Substitutions in a minibinder against angiotensin-converting enzyme 2

The binder covers a largely helical surface of its target, where methionine and phenylalanine side chains lie among histidines and other polar groups. The target is listed as angiotensin-converting enzyme 2 from Mesangiospermae, and the sequence may be a single domain of it. All structures and binding outcomes here are computed, and none comes from an assay.

Target: MCHKHQFPCLHCHPHDYIRMVQHMIENCLVFQMSKDECVEALAKHANIEPVITLTVWEELLKENKAFFQEYFQALSPRQSSVD

Starting minibinder, 94 residues: MSKKERIIERIEKLIKRAAKRLEEAGLSEEEKDELAGRAIGYLGPEVLVLIKMLEDEEEREEVYEKALEIFEKFFGKDFEKQKEELKEFFEENQ

This is the structural model for those sequences.
């Protein structure tokens, strides 16, 4: 049963929860936070499991390629490589 | 524009959008109270993450207070209970 304040719950309101995570990621991007920083901030301050953040991040990347290309260019000096 | 001012602007957009969704839903007074409670459950974490991007504690305290002012601006006095719940959430996570 959810809290009295109806705290975000993926089980109870999956669409609202995912939308919240999406908005948070977008805010992180606007402030030019890295993927790792975003995952850490959402876990630490909003109690969001990193796997959820990474999943939503990847879906946003697929749907908004042009935006992410501009984001990566704005970070240009410190590109992280993919293993 | 300072990082603090940019964060306040973003918080205002989030809160304004939530208030607009509540108004547009066309809900009864009982439904509005329930939906506003859910809105606080989502707004709190979103706003907290933005505030925590500020490294300076005094700036964070200022923005916590500003966020409550912005909440009242867009939700009005009818949601004083929800404003107090948001304030408690911020205090627990400082």
């Amino acid at each position: 049963m959810c809290h009295k304040h109806q705290f975000p719950c993926l089980h109870c309101h999956p669409h609202d929860y995912i939308r919240m995570v999406q908005h948070m990621i977008e805010n992180c991007l606007v402030f030019q936070m890295s993927k790792d920083e975003c995952v850490e901030a959402l876990a630490k301050h909003a109690n969001i499991e990193p796997v959820i953040t990474l999943t939503v991040w990847e879906e946003l990347l697929k749907e908004n390629k042009a935006f992410f290309q501009e984001y990566f260019q704005a970070l240009s000096p410190r590109q992280s490589s993919v293993d | 524009m300072s990082k603090k001012e940019r964060i306040i602007e973003r918080i205002e957009k989030l809160i304004k959008r939530a208030a607009k969704r509540l108004e547009e839903a066309g809900l009864s007074e009982e439904e509005k109270d329930e939906l506003a409670g859910r809105a606080i459950g989502y707004l709190g974490p979103e706003v907290l993450v933005l505030i925590k991007m500020l490294e300076d504690e005094e700036e964070r305290e200022e923005v916590y207070e500003k966020a409550l002012e912005i909440f009242e601006k867009f939700f009005g006095k009818d949601f004083e209970k929800q404003k107090e719940e948001l304030k408690e959430f911020f205090e627990e996570n400082q």

Binder helix 1 runs past target His23, Asn27, Val30 and Phe31. Helix 2 supplies most of the interface, reaching from target His13 and Asp16 across Met20 and Met24 to Met33 and His45. Each round modifies the current lead, meaning the best design so far, beginning with this one. Substituted residues always belong to the binder.

1. Arg38→Leu and Met53→Lys. Arg38 forms a salt bridge with target Asp16 and rests against His13, while Met53 lies against target Cys28, Phe31 and Met33. With both substitutions introduced, predicted affinity falls sharply, and the starting design stays. No reliable binding arrangement emerges. Losing an ion pair and putting charge into a nonpolar patch could each be costly.

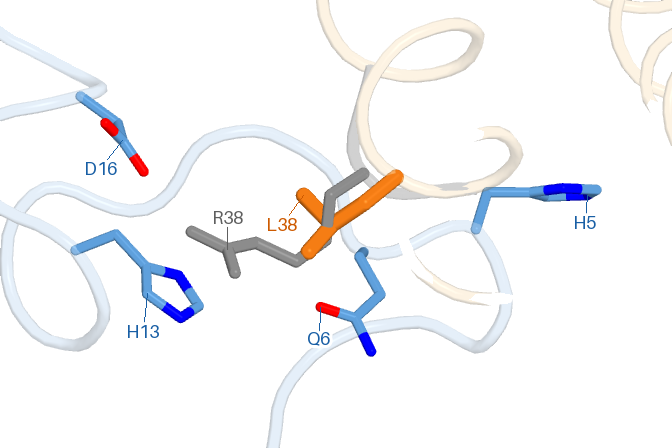
Arg38→Leu near target His13 and Asp16, with the variant overlaid on the earlier pose, the old side chain gray, the new one orange and target residues blue. In every panel, a dashed line is a polar contact in that particular model; the text counts only contacts that most of the models share.

2. Arg17→Tyr and Gly41→Phe. Arg17 hydrogen-bonds to target His23, and Gly41 grazes the target loop at Gln6, Phe7 and Pro8. By prediction, the pair may render the binder far less potent at binding than the current lead, so it is set aside. Phe41 meets target Phe7, but Tyr17 finds no stable partner. The lost hydrogen bond or crowding at the loop may outweigh the aromatic contact.

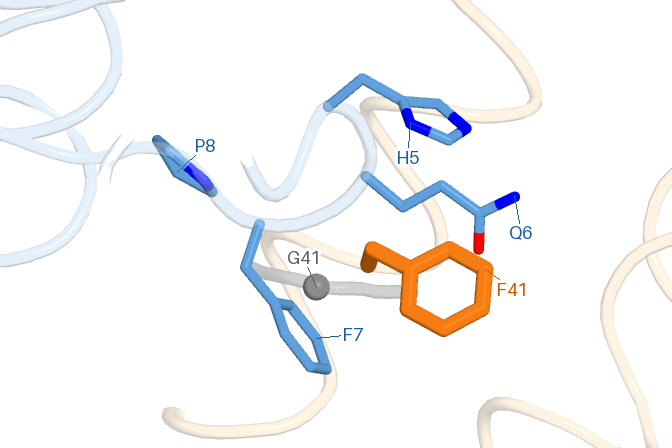
Gly41→Phe beside target Gln6, Phe7 and Pro8.

3. Ile7→Leu and Met53→Ala. Both original residues touch target Phe31, from helices 1 and 2 respectively. This variant — drop; predicted to bind much worse. Its placement on the target is uncertain. Alanine probably leaves the nonpolar patch poorly covered, though leucine's different branching may also matter.

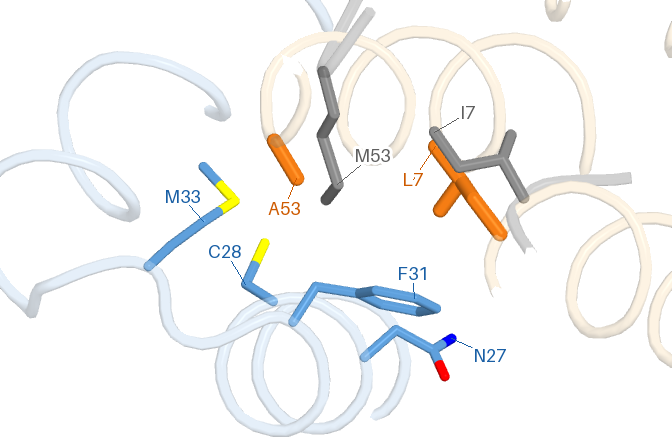
Met53→Ala and Ile7→Leu around target Cys28, Phe31 and Met33.

4. Glu85→Leu and Phe89→Val, both in helix 4. Glu85 has no persistent target contact, and Phe89 only brushes target Phe7. Re: this pair, modelled binding is far looser, and neither is kept. No dependable pose is found, and the sparse original contacts do not explain so large a loss.

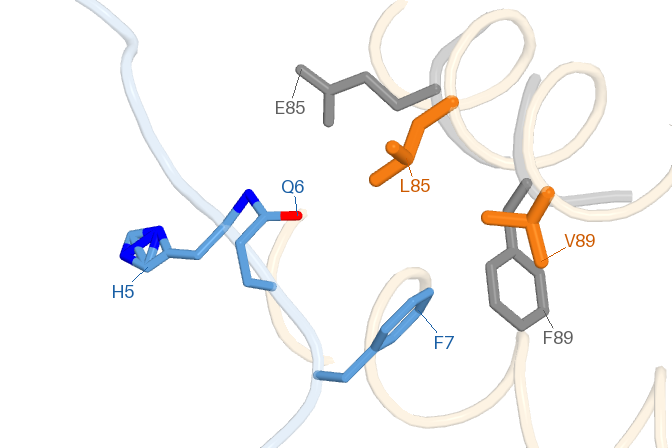
Glu85→Leu and Phe89→Val near target His5, Gln6 and Phe7.

5. Arg17→Leu and Arg38→Ser. Arg17 engages target His23, and Arg38 engages target His13 and Asp16. The variant should, by computation, bind much less tightly than the current lead and is discarded. It has no convincing docked position. Neither replacement has arginine's reach or charge, so the likely cost is lost polar anchoring.

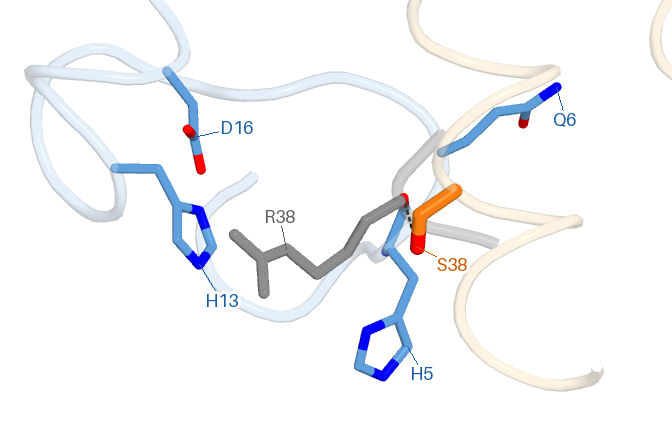
Arg38→Ser opposite target His13 and Asp16.

6. Arg17→Tyr and Leu48→Tyr. Arg17 bonds to target His23, while Leu48 in helix 2 leans on target His45. With these introduced, predicted affinity falls, and the current lead stands. Tyr48 still meets target His45, and Tyr17 again lacks a steady contact. Round 2 shares Tyr17 and fares worse, suggesting that a ring is easier to accommodate at position 48 than at 41.

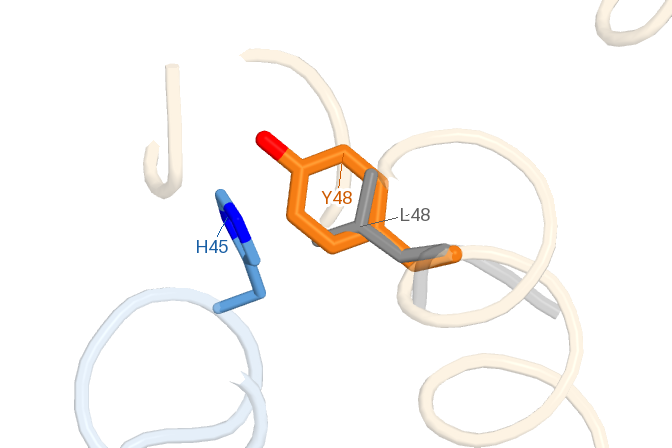
Leu48→Tyr beside target His45.

7. Arg21→Tyr and Glu85→Gln. Arg21 in helix 1 sits near the like charge of target Arg19, and Glu85 has no regular partner on the target. These may render the binder far weaker in predicted binding, and both are dropped. The complex is poorly defined. Removing a repulsion would ordinarily help, so the contacts leave this result unexplained.

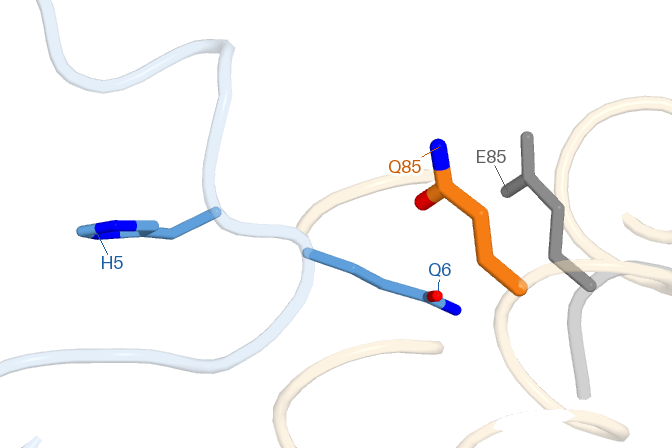
Glu85→Gln near target His5 and Gln6.

8. Arg10→Met and Glu85→Tyr. Arg10 in helix 1 hydrogen-bonds to target Asn27, while Glu85 makes no lasting contact. This variant — drop; computed to bind far worse. Met10 lies against target Asn27, Val30 and Phe31, Tyr85 reaches target Gln6 and Phe7, and binder Pro45 gains target Met20. However, the bond to Asn27 disappears, as do binder Arg6's bond to the target Val30 backbone and binder Leu48's contact with target His45. Added packing apparently cannot make up for these losses.

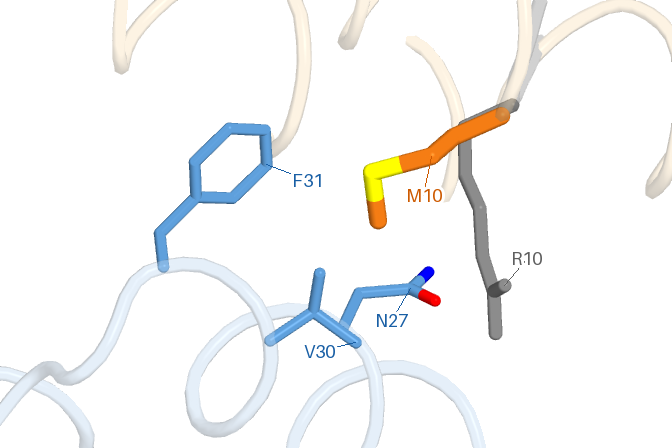
Arg10→Met with target Asn27, Val30 and Phe31.

9. Leu14→Ile and Glu46→Gln. Leu14 in helix 1 skims target Asn27, and Glu46 in helix 2 lies over target Met20 and Met24. Re: these substitutions, predicted binding is tighter, and the variant becomes the current lead. Ile14 remains marginal, Gln46 keeps the Met24 contact, and binder Tyr42 shifts from target Pro8 and Asp16 to Arg19 and His23, hydrogen-bonding to the latter. A neutral amide is plausibly cheaper to bury beside methionine than a carboxylate, although neither substitution is tested alone.

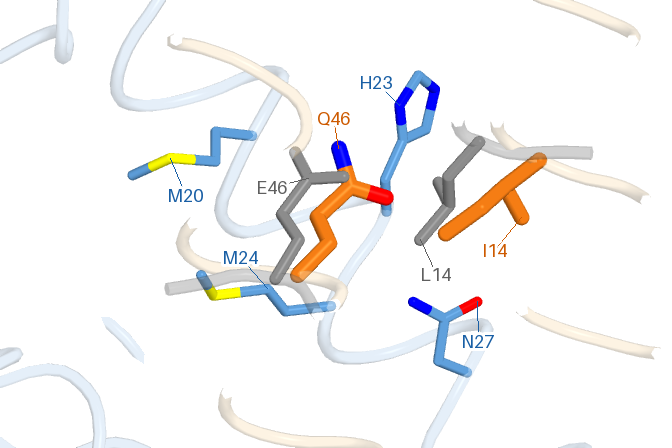
Glu46→Gln and Leu14→Ile with target Met20, His23, Met24 and Asn27.

10. Pro45→Leu and Met53→Leu. In the current lead, Pro45 touches target Phe7, Met20 and Met24, and Met53 covers target Cys28, Phe31 and Met33. This variant should bind more tightly, according to the prediction, and both substitutions carry forward. Leu45 contacts target Pro8, Met20 and Ala46, Leu53 retains Phe31 and Met33, and binder Tyr42 returns to target Pro8 and Asp16. Replacing proline may steady helix 2 and fill more space, while Leu53 preserves the nonpolar bulk that lysine and alanine give up. Their contributions cannot be separated.

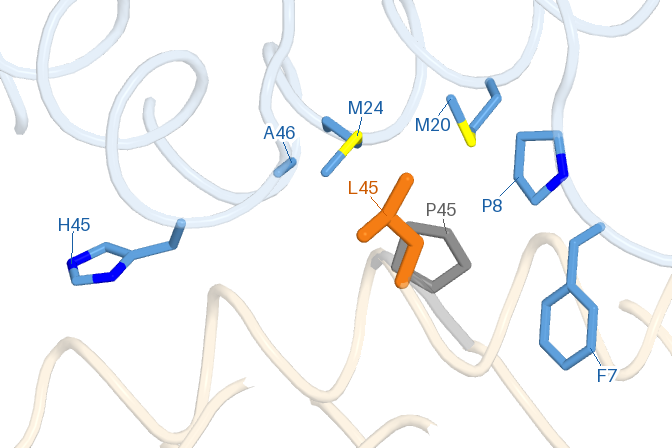
Pro45→Leu among target Phe7, Pro8, Met20, Met24 and Ala46.

11. Gly41→Ile and Val49→Asn. Gly41 lightly touches target Gln6, Phe7 and Pro8, and Val49 sits against target Met24 and His45. With this pair introduced, computed affinity falls steeply, leaving the current lead in place. No trustworthy pose results. Isoleucine may crowd the loop, and asparagine may bury an unsatisfied amide.

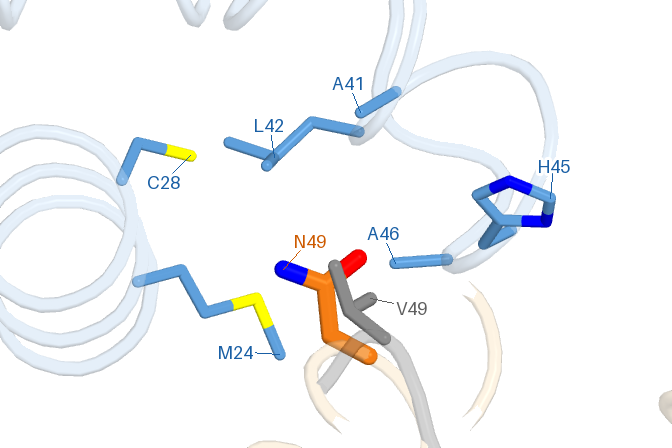
Val49→Asn facing target Met24, Leu42 and His45.

12. Gln46→Asn and Lys52→Asp. Gln46 now hydrogen-bonds to target Asn27 besides touching Met24, and Lys52 lies along target His45. The pair may render the binder much less potent in modelled binding and is not retained. The binding geometry is unresolved. Both replacements are shorter and may fall short of their partners, and the charge reversal could add to the cost.

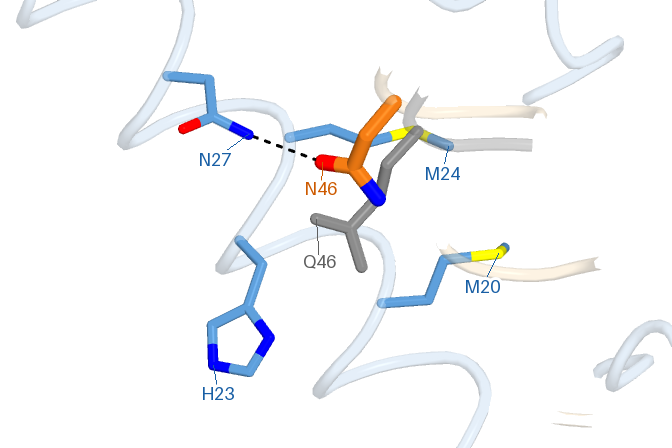
Gln46→Asn near target Met24 and Asn27.

13. Arg10→Lys and Arg21→Tyr. In the current lead, Arg10 pairs with target Glu26, hydrogen-bonds to Asn27 and lies across Val30 and Phe31. Arg21 remains near target Arg19. This variant — drop; expected to bind far worse. It cannot be placed with confidence. Lysine may not reproduce arginine's broad hydrogen-bonding head, but Tyr21 also features in the round 7 loss and could be responsible.

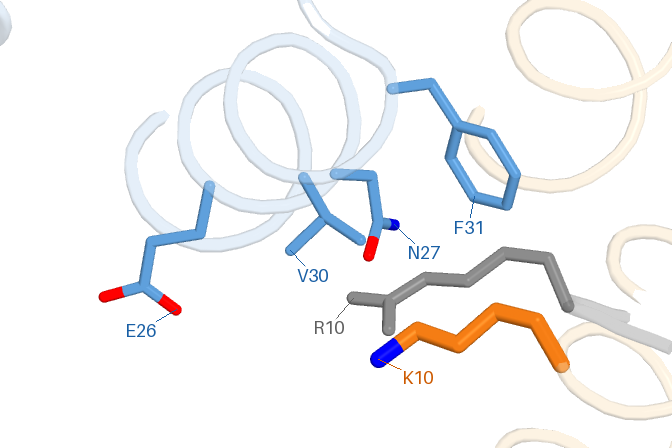
Arg10→Lys with target Glu26, Asn27, Val30 and Phe31.

14. Arg10→Phe and Arg38→Lys. Arg10 makes polar links to target Glu26 and Asn27, as Arg38 does to target His13 and Asp16. Re: this combination, predicted binding is much looser, so both arginines stay. No clear pose emerges. Phenylalanine cannot make those links, and lysine may keep the charge without the necessary geometry.

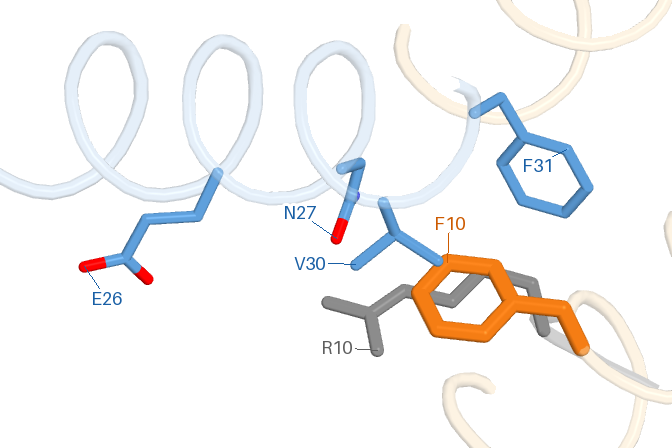
Arg10→Phe beside target Glu26, Asn27, Val30 and Phe31.

15. Arg10→Tyr and Glu85→Asp. Arg10 spans target Glu26, Asn27, Val30 and Phe31, and Glu85 now rests on target Phe7. The variant should bind less tightly than the current lead, as modelled, and is set aside. Tyr10 keeps the Asn27 hydrogen bond and nonpolar contacts but has no salt bridge, while Asp85 only grazes target Gln6. Binder Arg38 loses target His13, though binder Tyr42 gains a bond to target Asp16. Lost charge pairing and shorter reach may both contribute.

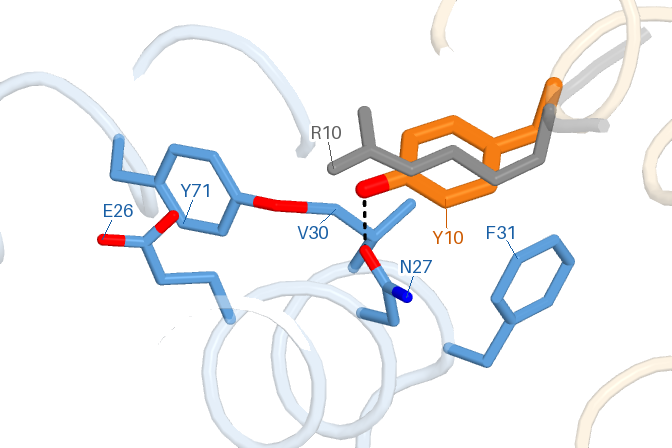
Arg10→Tyr with target Glu26, Asn27, Val30 and Phe31.

16. Arg10→Tyr and Ile14→Val. Arg10 holds those same partners, and Ile14 just reaches target Asn27. With these introduced, predicted affinity falls heavily, and the current lead is unchanged. Tyr10 behaves as before, while Val14 has no stable target contact. Binder Arg38 loses its bond to target His13, and binder Leu45 leaves target Pro8. Comparison with round 15 suggests that shrinking position 14 costs more than shortening position 85.

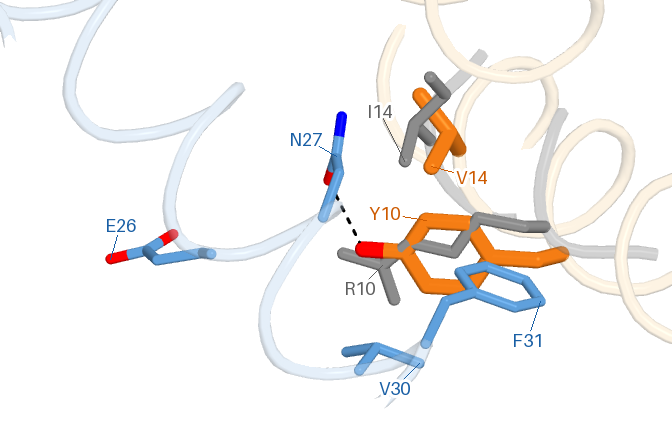
Arg10→Tyr and Ile14→Val near target Glu26, Asn27, Val30 and Phe31.

17. Tyr42→Ser and Leu48→His, both in helix 2. Tyr42 covers target Pro8, Asp16 and Met20, and Leu48 now scarcely meets target His45. The pair may render the binder more potent in predicted binding, and it becomes the current lead. Ser42 retains Pro8 and Met20, and His48 settles against target His45. Binder Leu45 trades target Pro8 for Phe7, binder Val49 loses target Met24, and binder Arg21 is no longer close to target Arg19. Less bulk at 42 and ring contact at 48 may seat the helix better, but neither can be credited alone.

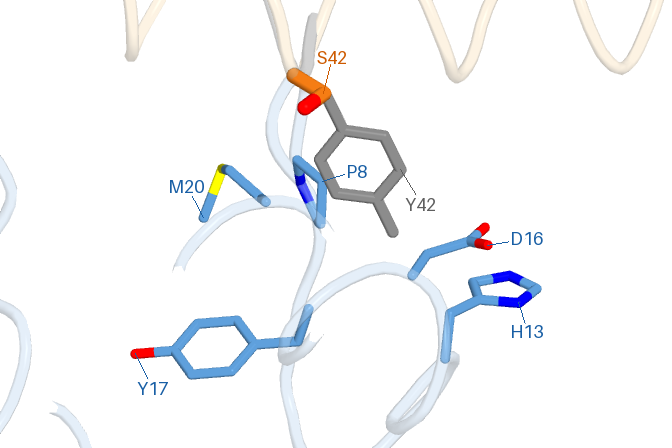
Tyr42→Ser among target Pro8, Asp16 and Met20.

The best design overall comes from round 17 and is predicted to bind far better than the start, with a confidently modelled interface. It carries Leu14→Ile, Tyr42→Ser, Pro45→Leu, Glu46→Gln, Leu48→His and Met53→Leu.

Final sequence: MSKKERIIERIEKIIKRAAKRLEEAGLSEEEKDELAGRAIGSLGLQVHVLIKLLEDEEEREEVYEKALEIFEKFFGKDFEKQKEELKEFFEENQ

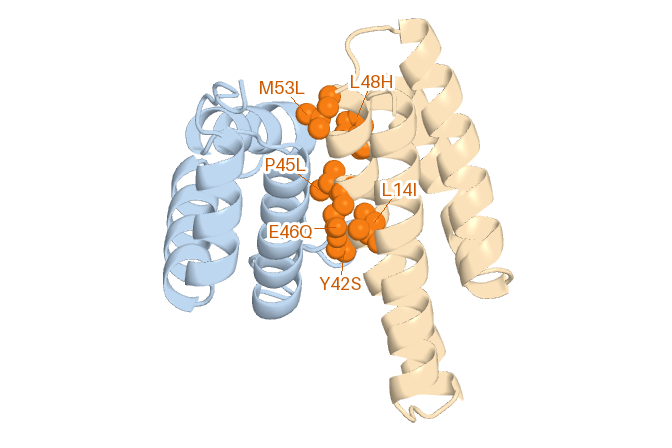
The final complex, with the target pale blue, the binder pale orange and side chains that differ from the start as orange spheres.

Because substitutions come in pairs, preferences at single positions are inferences. The predictions favor a nonpolar core, with binder Leu45 against target Phe7, Met20, Met24 and Ala46, and binder Ile7, Leu50 and Leu53 around target Phe31. Within that core they favor neutral Gln46, long enough to touch target Met24 and hydrogen-bond to Asn27. Binder His48, Val49 and Lys52 surround target His45. Small residues suit binder positions 41 and 42, while binder Glu85 and Phe89 meet target Gln6 and Phe7.

At the edges, the predictions favor arginines: binder Arg6 for the target Val30 backbone, Arg10 for target Asn27, Val30 and Phe31, and Arg38 for target His13 and Asp16. Every variant replacing Arg10 or Arg38 is predicted to bind worse, even with lysine. So is every variant replacing binder Arg17 or Arg21, although neither has a steady contact in the final interface. The predictions also disfavor bulk at binder position 41, a polar group at 49, a charged or very small residue at 53, and shorter side chains at 14, 46, 52, 85 and 89.